In the middle of this target's binding site sits a phenylalanine, the only aromatic side chain among the residues that face the binder. Around it lie small and aliphatic residues, and a little further along a helix come a lysine and two glutamates. What should a binder place against such a surface?

The target is the primase-helicase zinc-binding domain-containing protein from Aeromonas, perhaps one domain of it. Its sequence is: MTMAIKGGASPRFVSDVAAAACGHWPELLAAVGIDTPSRGKHGPCPACGGKDRFRLDDKGGRGTWICSQCGNGDGLDLVCRVFSTPPKEAAELIAPLVGLPAGGLDPIERERIQRQQQARAEQ

The binder is a nanobody, a single antibody domain that reaches its target mainly through three loops, CDR1, CDR2 and CDR3. Residues are numbered sequentially along each chain as shown. The starting design is: DVQLVESGGGLVQPGGSLRLSCAASESISSFKLMAWYRQGPGEQRELVAVIYSSGIIVIADSVKGRFTISRDNAKNMVYLLMSNLRPEDTAVYYCNRTNRGPWGQGTQVTVSS

The two are predicted to dock like this:
């Protein structure tokens, strides 16, 4: 029996989820119960609870944020902090909300989805 | 504030099964998700399973294939169904919405070989 005790994982799974989440972070964060202030405004930090320390900038659609105590990161980093999970598990929380299967996509399916998304964006 | 009461823990042999229950003081259908966490001796609390209001389920890698989560909105209950239990599953189990308080007292699960 081979145990996956460490994150010997899908090296692309986390990046696949981040790519699929791009542009959707405010609603994804709300969907997992993480309250954030309006984009660009300061407010309570959902990770540490600190008053007026947190700002969600969502630069490039990546869900970027800053907190004067917690530091900074992208949307997946925030999920990691709020749920106290490694990045792979945070991605597993987000994956079903963005239509990705557990464990990520195989290369053939990834290519197909990227072509569909590219075609939709061009029209 | 929502009050959460965990129950159903106990002493069990390796390979055994248990069902943990979480009773909420408010309707769970109004929450975006419910989750089970666990904390072993000297360890930090870790996420075990999540169920979204939509019914979508996410299970942590360490217990995938052995644990699942369900809910009964009519009874205002959330369940953690555990099977093929191992000594490393020994922990106090808690339910909550996120990994921030308030926390209930939890329910102890002990798997002894």
């Amino acid at each position: 029996m081979t145990m996956a005790i460490k994150g010997g994982a899908s090296p692309r799974f986390v990046s696949d989820v981040a790519a699929a989440a791009c542009g959707h972070w405010p609603e994804l964060l709300a969907a997992v119960g993480i309250d954030t202030p309006s984009r660009g405004k300061h407010g309570p930090c959902p990770a540490c609870g600190g008053k007026d320390r947190f700002r969600l900038d969502d630069k490039g659609g990546r869900g970027t944020w800053i907190c004067s105590q917690c530091g900074n990161g992208d949307g997946l980093d925030l999920v990691c902090r709020v749920f106290s999970t490694p990045p792979k598990e945070a991605a597993e929380l987000i994956a079903p909300l963005v239509g990705l299967p557990a464990g990520g996509l195989d290369p053939i399916e990834r290519e197909r989805i990227q072509r569909q998304q590219q075609a939709r964006a061009e029209q | 504030d929502v009050q959460l009461v965990e129950s159903g823990g106990g002493l069990v042999q390796p390979g055994g099964s248990l069902r943990l229950s979480c009773a909420a003081s408010e309707s769970i259908s109004s929450f975006k998700l419910m989750a089970w966490y666990r904390q072993g001796p000297g360890e930090q609390r870790e996420l075990v399973a999540v169920i979204y209001s939509s019914g979508i389920i996410v299970i942590a890698d360490s217990v995938k294939g052995r644990f699942t989560i369900s809910r009964d909105n009519a009874k205002n209950m959330v369940y953690l169904l555990m099977s093929n239990l191992r000594p490393e599953d020994t922990a106090v189990y808690y339910c909550n919405r996120t990994n921030r308080g308030p926390w209930g007292q939890g329910t102890q699960v002990t798997v002894s070989s």

The phenylalanine is target Phe83. In the starting model, binder Asn99 in CDR3 packs against it and against target Val82, with a hydrogen bond to target Ser84. Binder Leu33 in CDR1 lies on target Val32. From CDR2, binder Val50, Tyr52, Ile56 and Val58 cover the helix around target Leu93, Pro96 and Leu97. At the edge, binder Asp61 pairs with target Lys88, and binder Lys64 with target Glu92. The structures and the binding outcomes here are all computed; plausible as they are, none has been measured.

Each variant below is compared with the reference, meaning the best design so far. The starting design is the first reference.

What happens when I56T in CDR2 is combined with T98M in CDR3? Binder Ile56 packs on target Pro96, while binder Thr98 only grazes target Val32, Gly33, Val82 and Phe83.

Result: the variant is expected to be a much weaker binder, and the reference stays. Thr56 still rests on target Pro96, while Met98 now packs on target Gly33 and Ile34. The longer Met may disturb a spot where Thr fitted lightly, but the two substitutions are not separated.

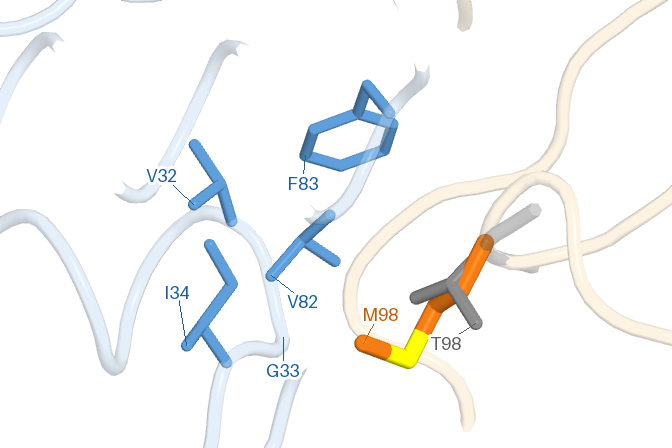
Close-up of T98M, with the old side chain gray, the new one orange and target residues Val32, Gly33, Ile34, Val82 and Phe83 blue. In every panel, a dashed line is a polar contact in that particular model; a bond that most other predictions lack is treated as absent in the text.

Could a long, charged side chain work beside the phenylalanine? N99R tests this at binder position 99, where Asn packs on target Val82 and Phe83 and hydrogen-bonds to target Ser84.

Result: the predicted effect is strongly negative, so the reference is unchanged. The model gives no reliable placement for Arg99, so its contacts cannot be read. Arg is larger than Asn and carries a charge, which probably suits this mostly nonpolar spot poorly.

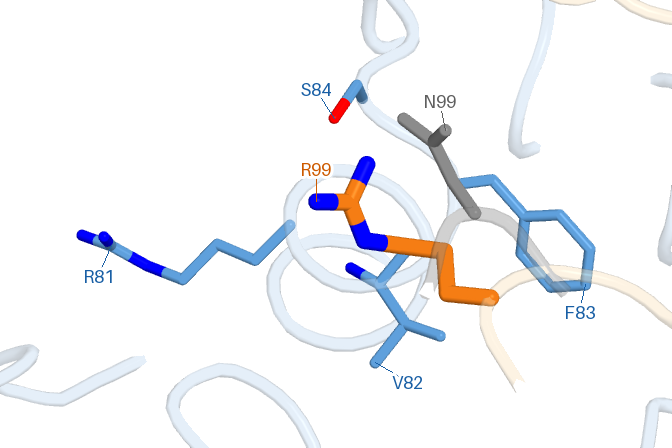
Close-up of N99R laid onto the earlier design's pose, with target residues Arg81, Val82, Phe83 and Ser84.

Does CDR2 tolerate Y52F together with V58M? Binder Tyr52 packs on target Val32 and Leu97 and hydrogen-bonds to the backbone of target Leu93. Binder Val58 packs on target Glu92 and Leu93.

Result: much weaker binding is expected, and the reference is kept. Neither new side chain is placed reliably. Phe lacks the hydroxyl of Tyr and Met is longer than Val, but this variant cannot say which change matters.

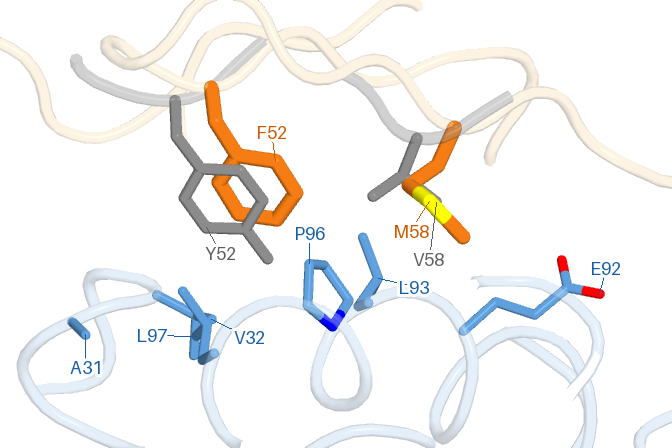
Close-up of Y52F and V58M, with target residues Ala31, Val32, Glu92, Leu93, Pro96 and Leu97.

What if position 58 changes alone, and only slightly? V58L swaps one aliphatic side chain for a somewhat larger one, where binder Val58 touches target Glu92 and Leu93.

Result: even so, the variant is expected to be a much weaker binder, and the reference holds. The pose around Leu58 is again uncertain. Since polarity hardly changes, the likely culprit is size: there may be little room beyond Val.

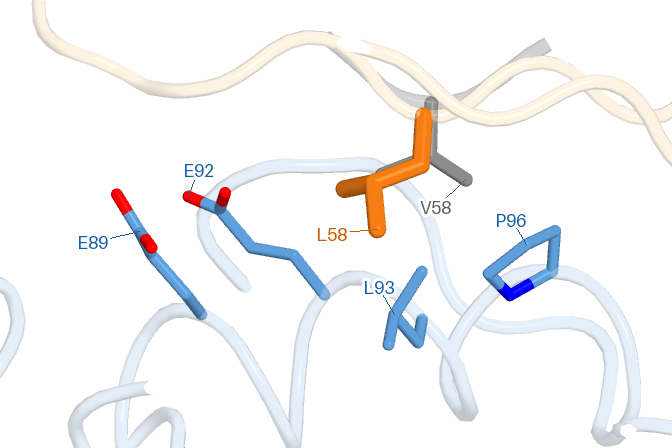
Close-up of V58L laid onto the earlier design's pose, with target residues Glu89, Glu92, Leu93 and Pro96.

Can CDR1 use a polar ring? L33H replaces the binder Leu that packs on target Val32, and I59L accompanies it in CDR2, where binder Ile59 makes only marginal contact with target Glu92.

Result: the predicted effect is negative, and the reference remains. His33 gains a hydrogen bond to the backbone of target Val32 and packs on target Val32, Gly33 and Phe83, while Leu59 stays as marginal as Ile59 was. The added contacts do not explain the loss.

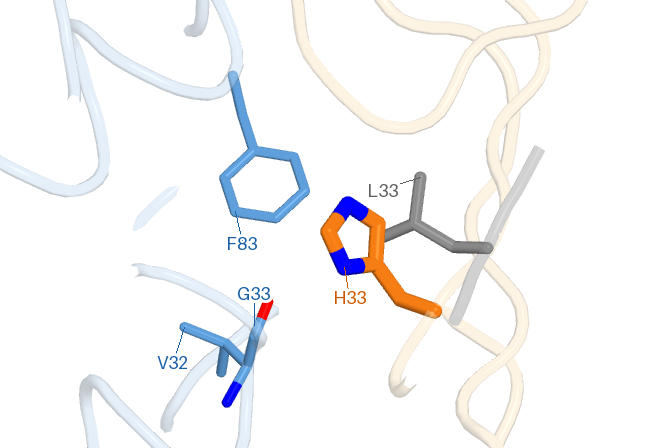
Close-up of L33H, with target residues Val32, Gly33 and Phe83.

Would a flexible, nonpolar chain do better at the same place? L33M, on its own, replaces the binder Leu that lies on target Val32.

Result: this variant too is expected to be a weaker binder, leaving the reference as it was. Met33 keeps target Val32 and adds target Phe83, so the listed contacts do not account for the outcome. Reaching the phenylalanine is evidently not enough by itself.

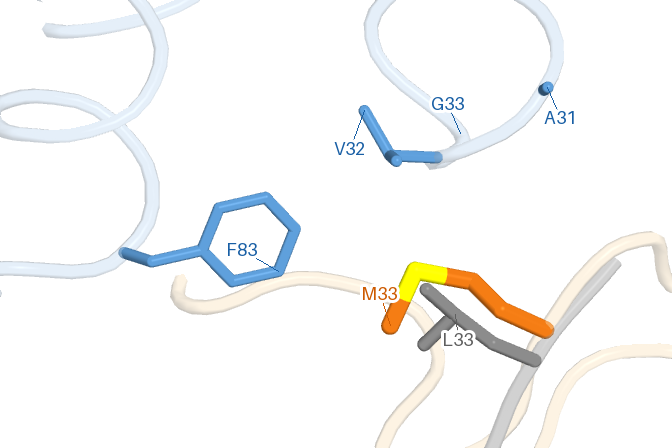
Close-up of L33M, with target residues Ala31, Val32, Gly33 and Phe83.

And a large aromatic residue? L33Y is paired with R100H in CDR3. Binder Leu33 packs on target Val32; binder Arg100 packs on target Pro46 and hydrogen-bonds to its backbone.

Result: a much weaker binder is expected, and the reference does not move. Neither Tyr33 nor His100 has a dependable position. Tyr may be too bulky for position 33, and His is shorter than Arg, but the pair cannot be untangled here.

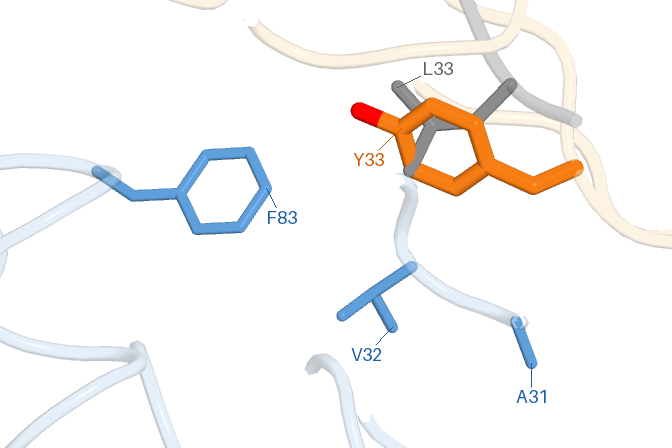
Close-up of L33Y, with target residues Ala31, Val32 and Phe83.

What does a positive charge do at position 98? T98R comes with I56T. Binder Thr98 merely brushes target Val32, Gly33, Val82 and Phe83, and binder Ile56 packs on target Pro96.

Result: the predicted effect is negative, so the reference carries on. Thr56 keeps its contact with target Pro96, whereas Arg98 has only a faint touch on target Gly33. A charged side chain probably finds little to pair with here, though I56T may share the blame.

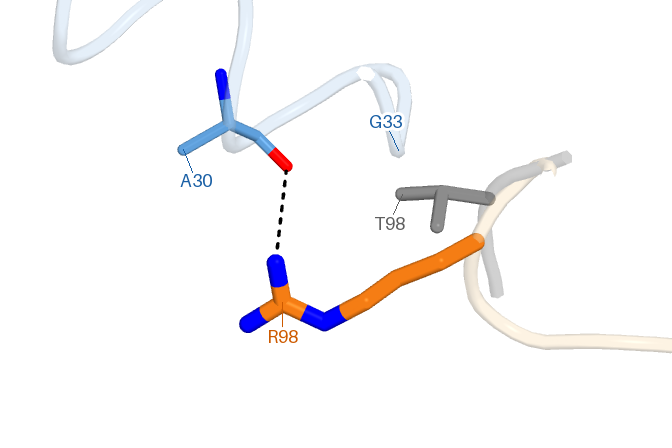
Close-up of T98R, with the old binder laid onto the new pose and target residues Ala30 and Gly33.

How much does CDR3 depend on its two polar neighbors? N99M and R100S replace both: binder Asn99, which packs on target Val82 and Phe83 and hydrogen-bonds to target Ser84, and binder Arg100, which packs on target Pro46 and hydrogen-bonds to its backbone.

Result: binding is expected to be much weaker, and the reference stands. No trustworthy contacts can be listed for Met99 or Ser100. Met cannot offer the side-chain hydrogen bonds of Asn, and Ser is far shorter than Arg; either loss could contribute.

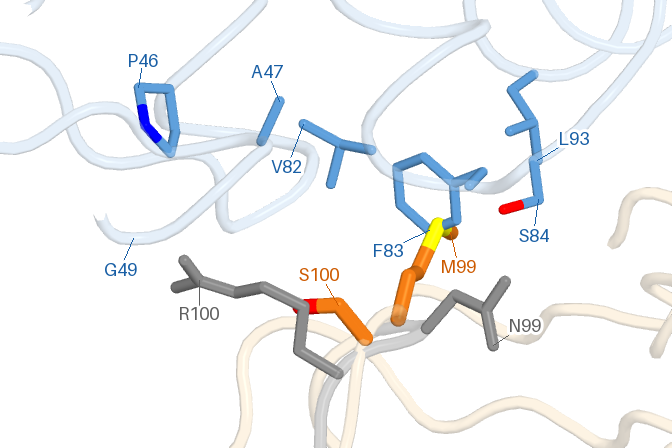
Close-up of N99M and R100S laid onto the earlier design's pose, with target residues Pro46, Ala47, Gly49, Val82, Phe83, Ser84 and Leu93.

Can two phenylalanines serve the site from CDR1 and CDR2? L33F replaces the binder Leu on target Val32. Y52F replaces the binder Tyr that packs on target Val32 and Leu97 and hydrogen-bonds to the backbone of target Leu93.

Result: the predicted effect is strongly negative, and the reference is retained. Both new side chains lack a reliable pose. The bulk of Phe33 may be a problem, but nothing here isolates it from Y52F.

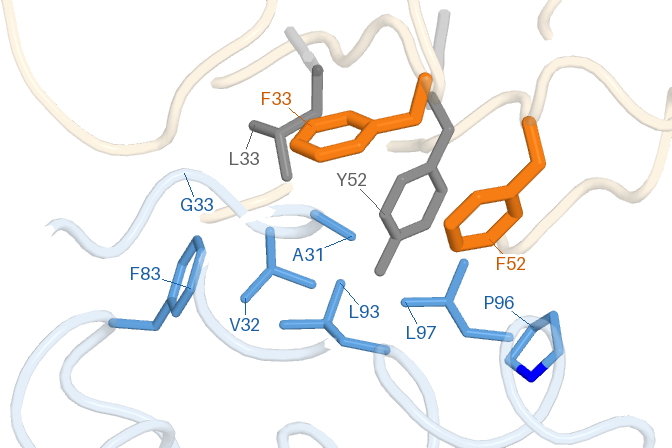
Close-up of L33F and Y52F, with target residues Ala31, Val32, Gly33, Phe83, Leu93, Pro96 and Leu97.

What if position 33 becomes small and polar instead? L33S removes most of the side chain that packs on target Val32, and I56V trims the binder Ile that packs on target Pro96.

Result: the variant is expected to be a stronger binder and becomes the new reference. Ser33 hydrogen-bonds to the backbone of target Val32, and Val56 still packs on target Pro96. Binder Tyr37 gains a hydrogen bond to the backbone of target Phe83, while the salt bridge from binder Lys64 to target Glu92 is lost. Smaller side chains may let the surfaces settle closer, though the credit cannot be divided.

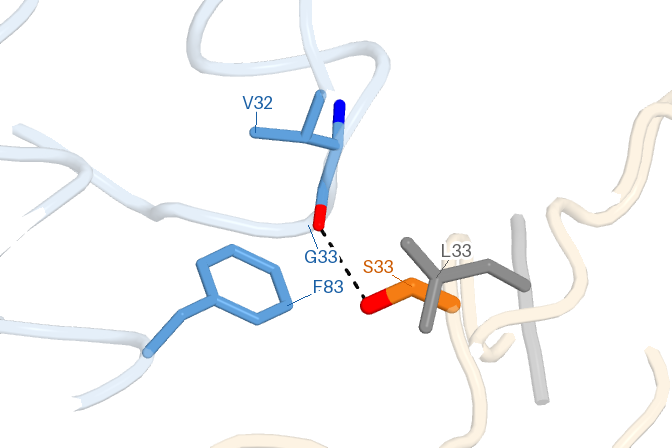
Close-up of L33S, with target residues Val32, Gly33 and Phe83.

With Ser33 and Val56 in place, does position 52 still need an aromatic ring? Y52I replaces the binder Tyr that packs on target Val32 and Leu97 and hydrogen-bonds to the backbone of target Leu93.

Result: the predicted effect is positive, and this variant takes over as the reference. Ile52 gives up the hydrogen bond but packs on target Val32, Leu93 and Leu97. Nearby, Ser33 now reaches target Phe83, Val56 reaches target Leu93 and Val58 reaches target Glu89, while binder Leu47 and Val50 let go of target Leu93. A compact aliphatic side chain probably suits this aliphatic patch.

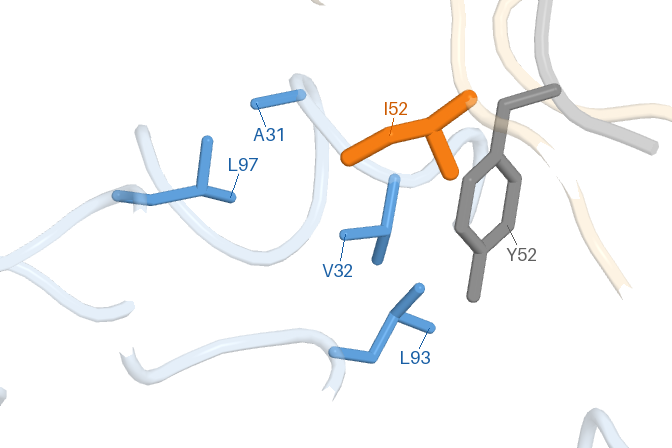
Close-up of Y52I, with target residues Ala31, Val32, Leu93 and Leu97.

Is the hydroxyl of Thr98 worth keeping? T98V swaps it for a methyl group at nearly the same size. In the current reference, binder Thr98 packs on target Val82 and Phe83.

Result: the variant is expected to be a weaker binder, so the reference stays. Val98 keeps both contacts, but its neighbor Asn99 loses its backbone-to-backbone hydrogen bond with target Val82 and its packing on target Phe83 and Ser84. The polar hydroxyl may help hold the loop in shape.

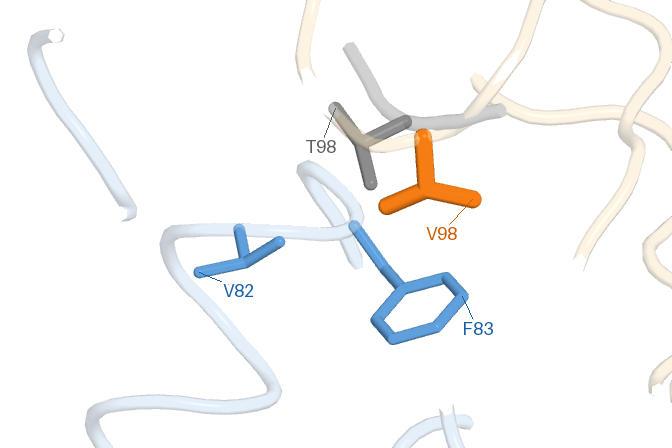
Close-up of T98V, with target residues Val82 and Phe83.

Does CDR2 accept a reshaped aliphatic residue beside a new acid? I52L changes the binder Ile that packs on target Val32, Leu93 and Leu97, and V58E changes the binder Val that packs on target Glu89, Glu92 and Leu93.

Result: much weaker binding is expected, with no change of reference. The new side chains cannot be placed with confidence. Glu58 would put a negative charge near two target glutamates, so repulsion is a likely contributor, although I52L came with it.

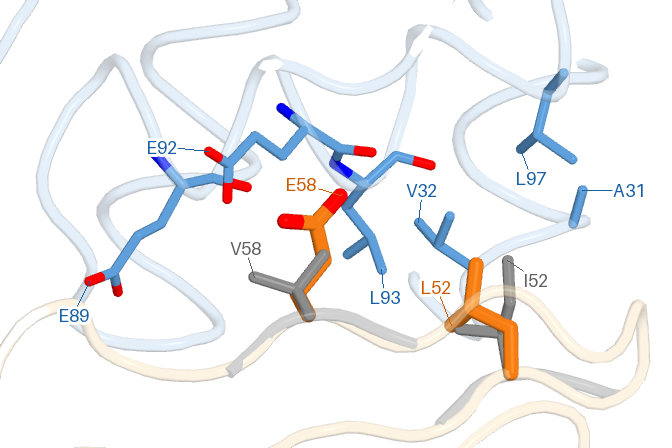
Close-up of I52L and V58E laid onto the earlier design's pose, with target residues Ala31, Val32, Glu89, Glu92, Leu93 and Leu97.

Now that position 33 is small, can a single S33Y fill it with an aromatic ring? Binder Ser33 packs on target Phe83.

Result: the predicted effect is strongly negative, and the reference holds. Tyr33 does pack on target Gly33 and Phe83, and binder Lys32 gains a salt bridge with target Asp35. Yet Thr98 loses target Val82 and Phe83, and Asn99 trades its backbone-to-backbone hydrogen bond with target Val82 for a side-chain one, with packing on that residue. The bulky ring probably pushes CDR3 out of its preferred place.

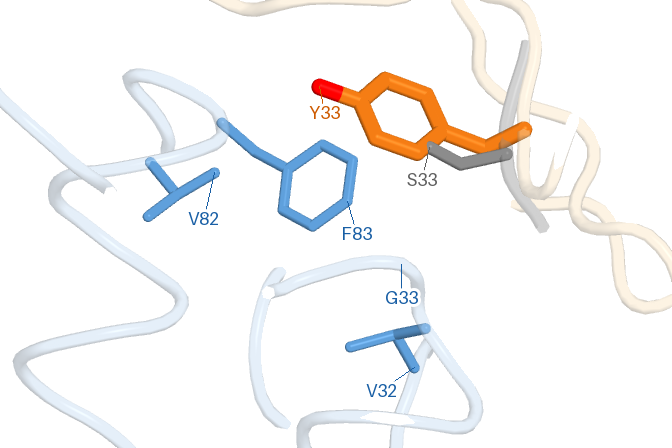
Close-up of S33Y, with target residues Val32, Gly33, Val82 and Phe83.

What if I52L is tried with N99G? Binder Ile52 packs on target Val32, Leu93 and Leu97. Binder Asn99 shares a backbone-to-backbone hydrogen bond with target Val82 and packs on target Phe83 and Ser84.

Result: a weaker binder is expected, and the reference survives. Leu52 loses target Leu97, and Gly99 has only slight contact with target Val82. Binder Val50 gains target Leu93, but Val56 loses it, and Arg100 leaves target Cys48 and Gly49. Without a side chain, Gly99 has little to pack with, though I52L may also cost something.

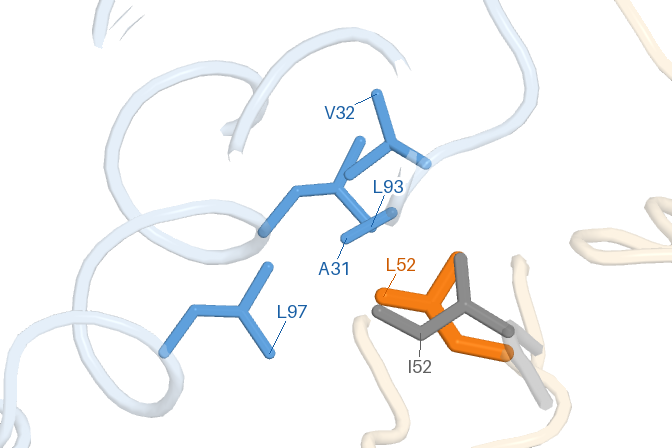
Close-up of I52L, with target residues Ala31, Val32, Leu93 and Leu97.

Could aromatic rings at both ends of the interface help? V58Y replaces the binder Val on target Glu89, Glu92 and Leu93. N99F replaces the binder Asn that packs on target Phe83 and Ser84 and shares a backbone hydrogen bond with target Val82.

Result: the variant is expected to be a much weaker binder, and the reference is not replaced. Neither ring has a reliable pose. Both are much larger than the residues they replace, so crowding is a fair guess, at one position or both.

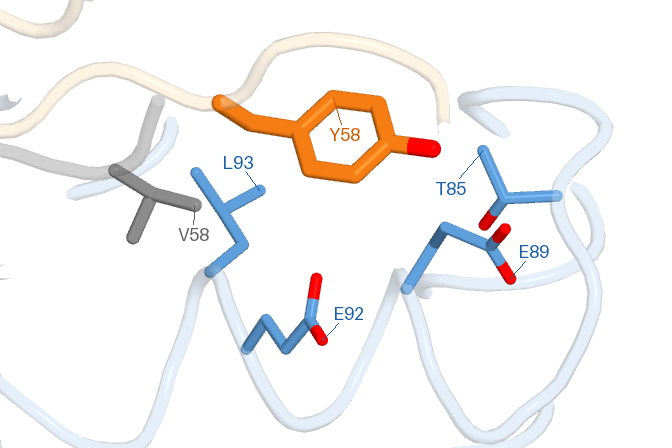
Close-up of V58Y, with target residues Thr85, Glu89, Glu92 and Leu93.

The best design overall is therefore the one carrying L33S, I56V and Y52I, and it is expected to be a far stronger binder than the starting design. Its sequence is: DVQLVESGGGLVQPGGSLRLSCAASESISSFKSMAWYRQGPGEQRELVAVIISSGVIVIADSVKGRFTISRDNAKNMVYLLMSNLRPEDTAVYYCNRTNRGPWGQGTQVTVSS

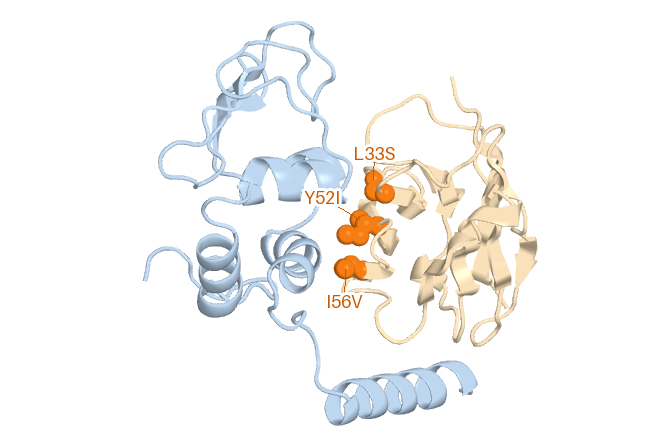
The whole final complex, with the target pale blue, the binder pale orange and the side chains that differ from the start as orange spheres.

What, then, does this target want from a binder? Around target Phe83, the predictions favor a small residue at binder position 33: Ser is in the best design, and returning to a large ring there is costly even as a single change. Position 98 favors Thr, since Val alone weakens the prediction. Position 99 favors Asn, which packs on target Phe83 and Ser84 while its backbone pairs with target Val82; Arg alone is predicted to do badly, and Met, Gly and Phe fared poorly only in company.

Along the helix, compact aliphatic side chains are favored. Ile52 covers target Val32, Leu93 and Leu97; Leu looks less suitable there, but was never tested alone. Val58 should stay Val, because even Leu alone is predicted to be damaging, and an acid risks repulsion from target Glu89 and Glu92. Val56 sits well on target Leu93 and Pro96, although its own share of the gain is unknown.

At the edges, charge should be complementary: binder Asp61 pairs with target Lys88, and binder Lys64 with target Glu92. Arg100, which hydrogen-bonds to the backbone of target Pro46 and packs on target Cys48 and Gly49, seems worth keeping, though it was changed only alongside other residues. Above all, the predictions caution against filling space for its own sake: several larger side chains gained contacts and were still expected to bind less well.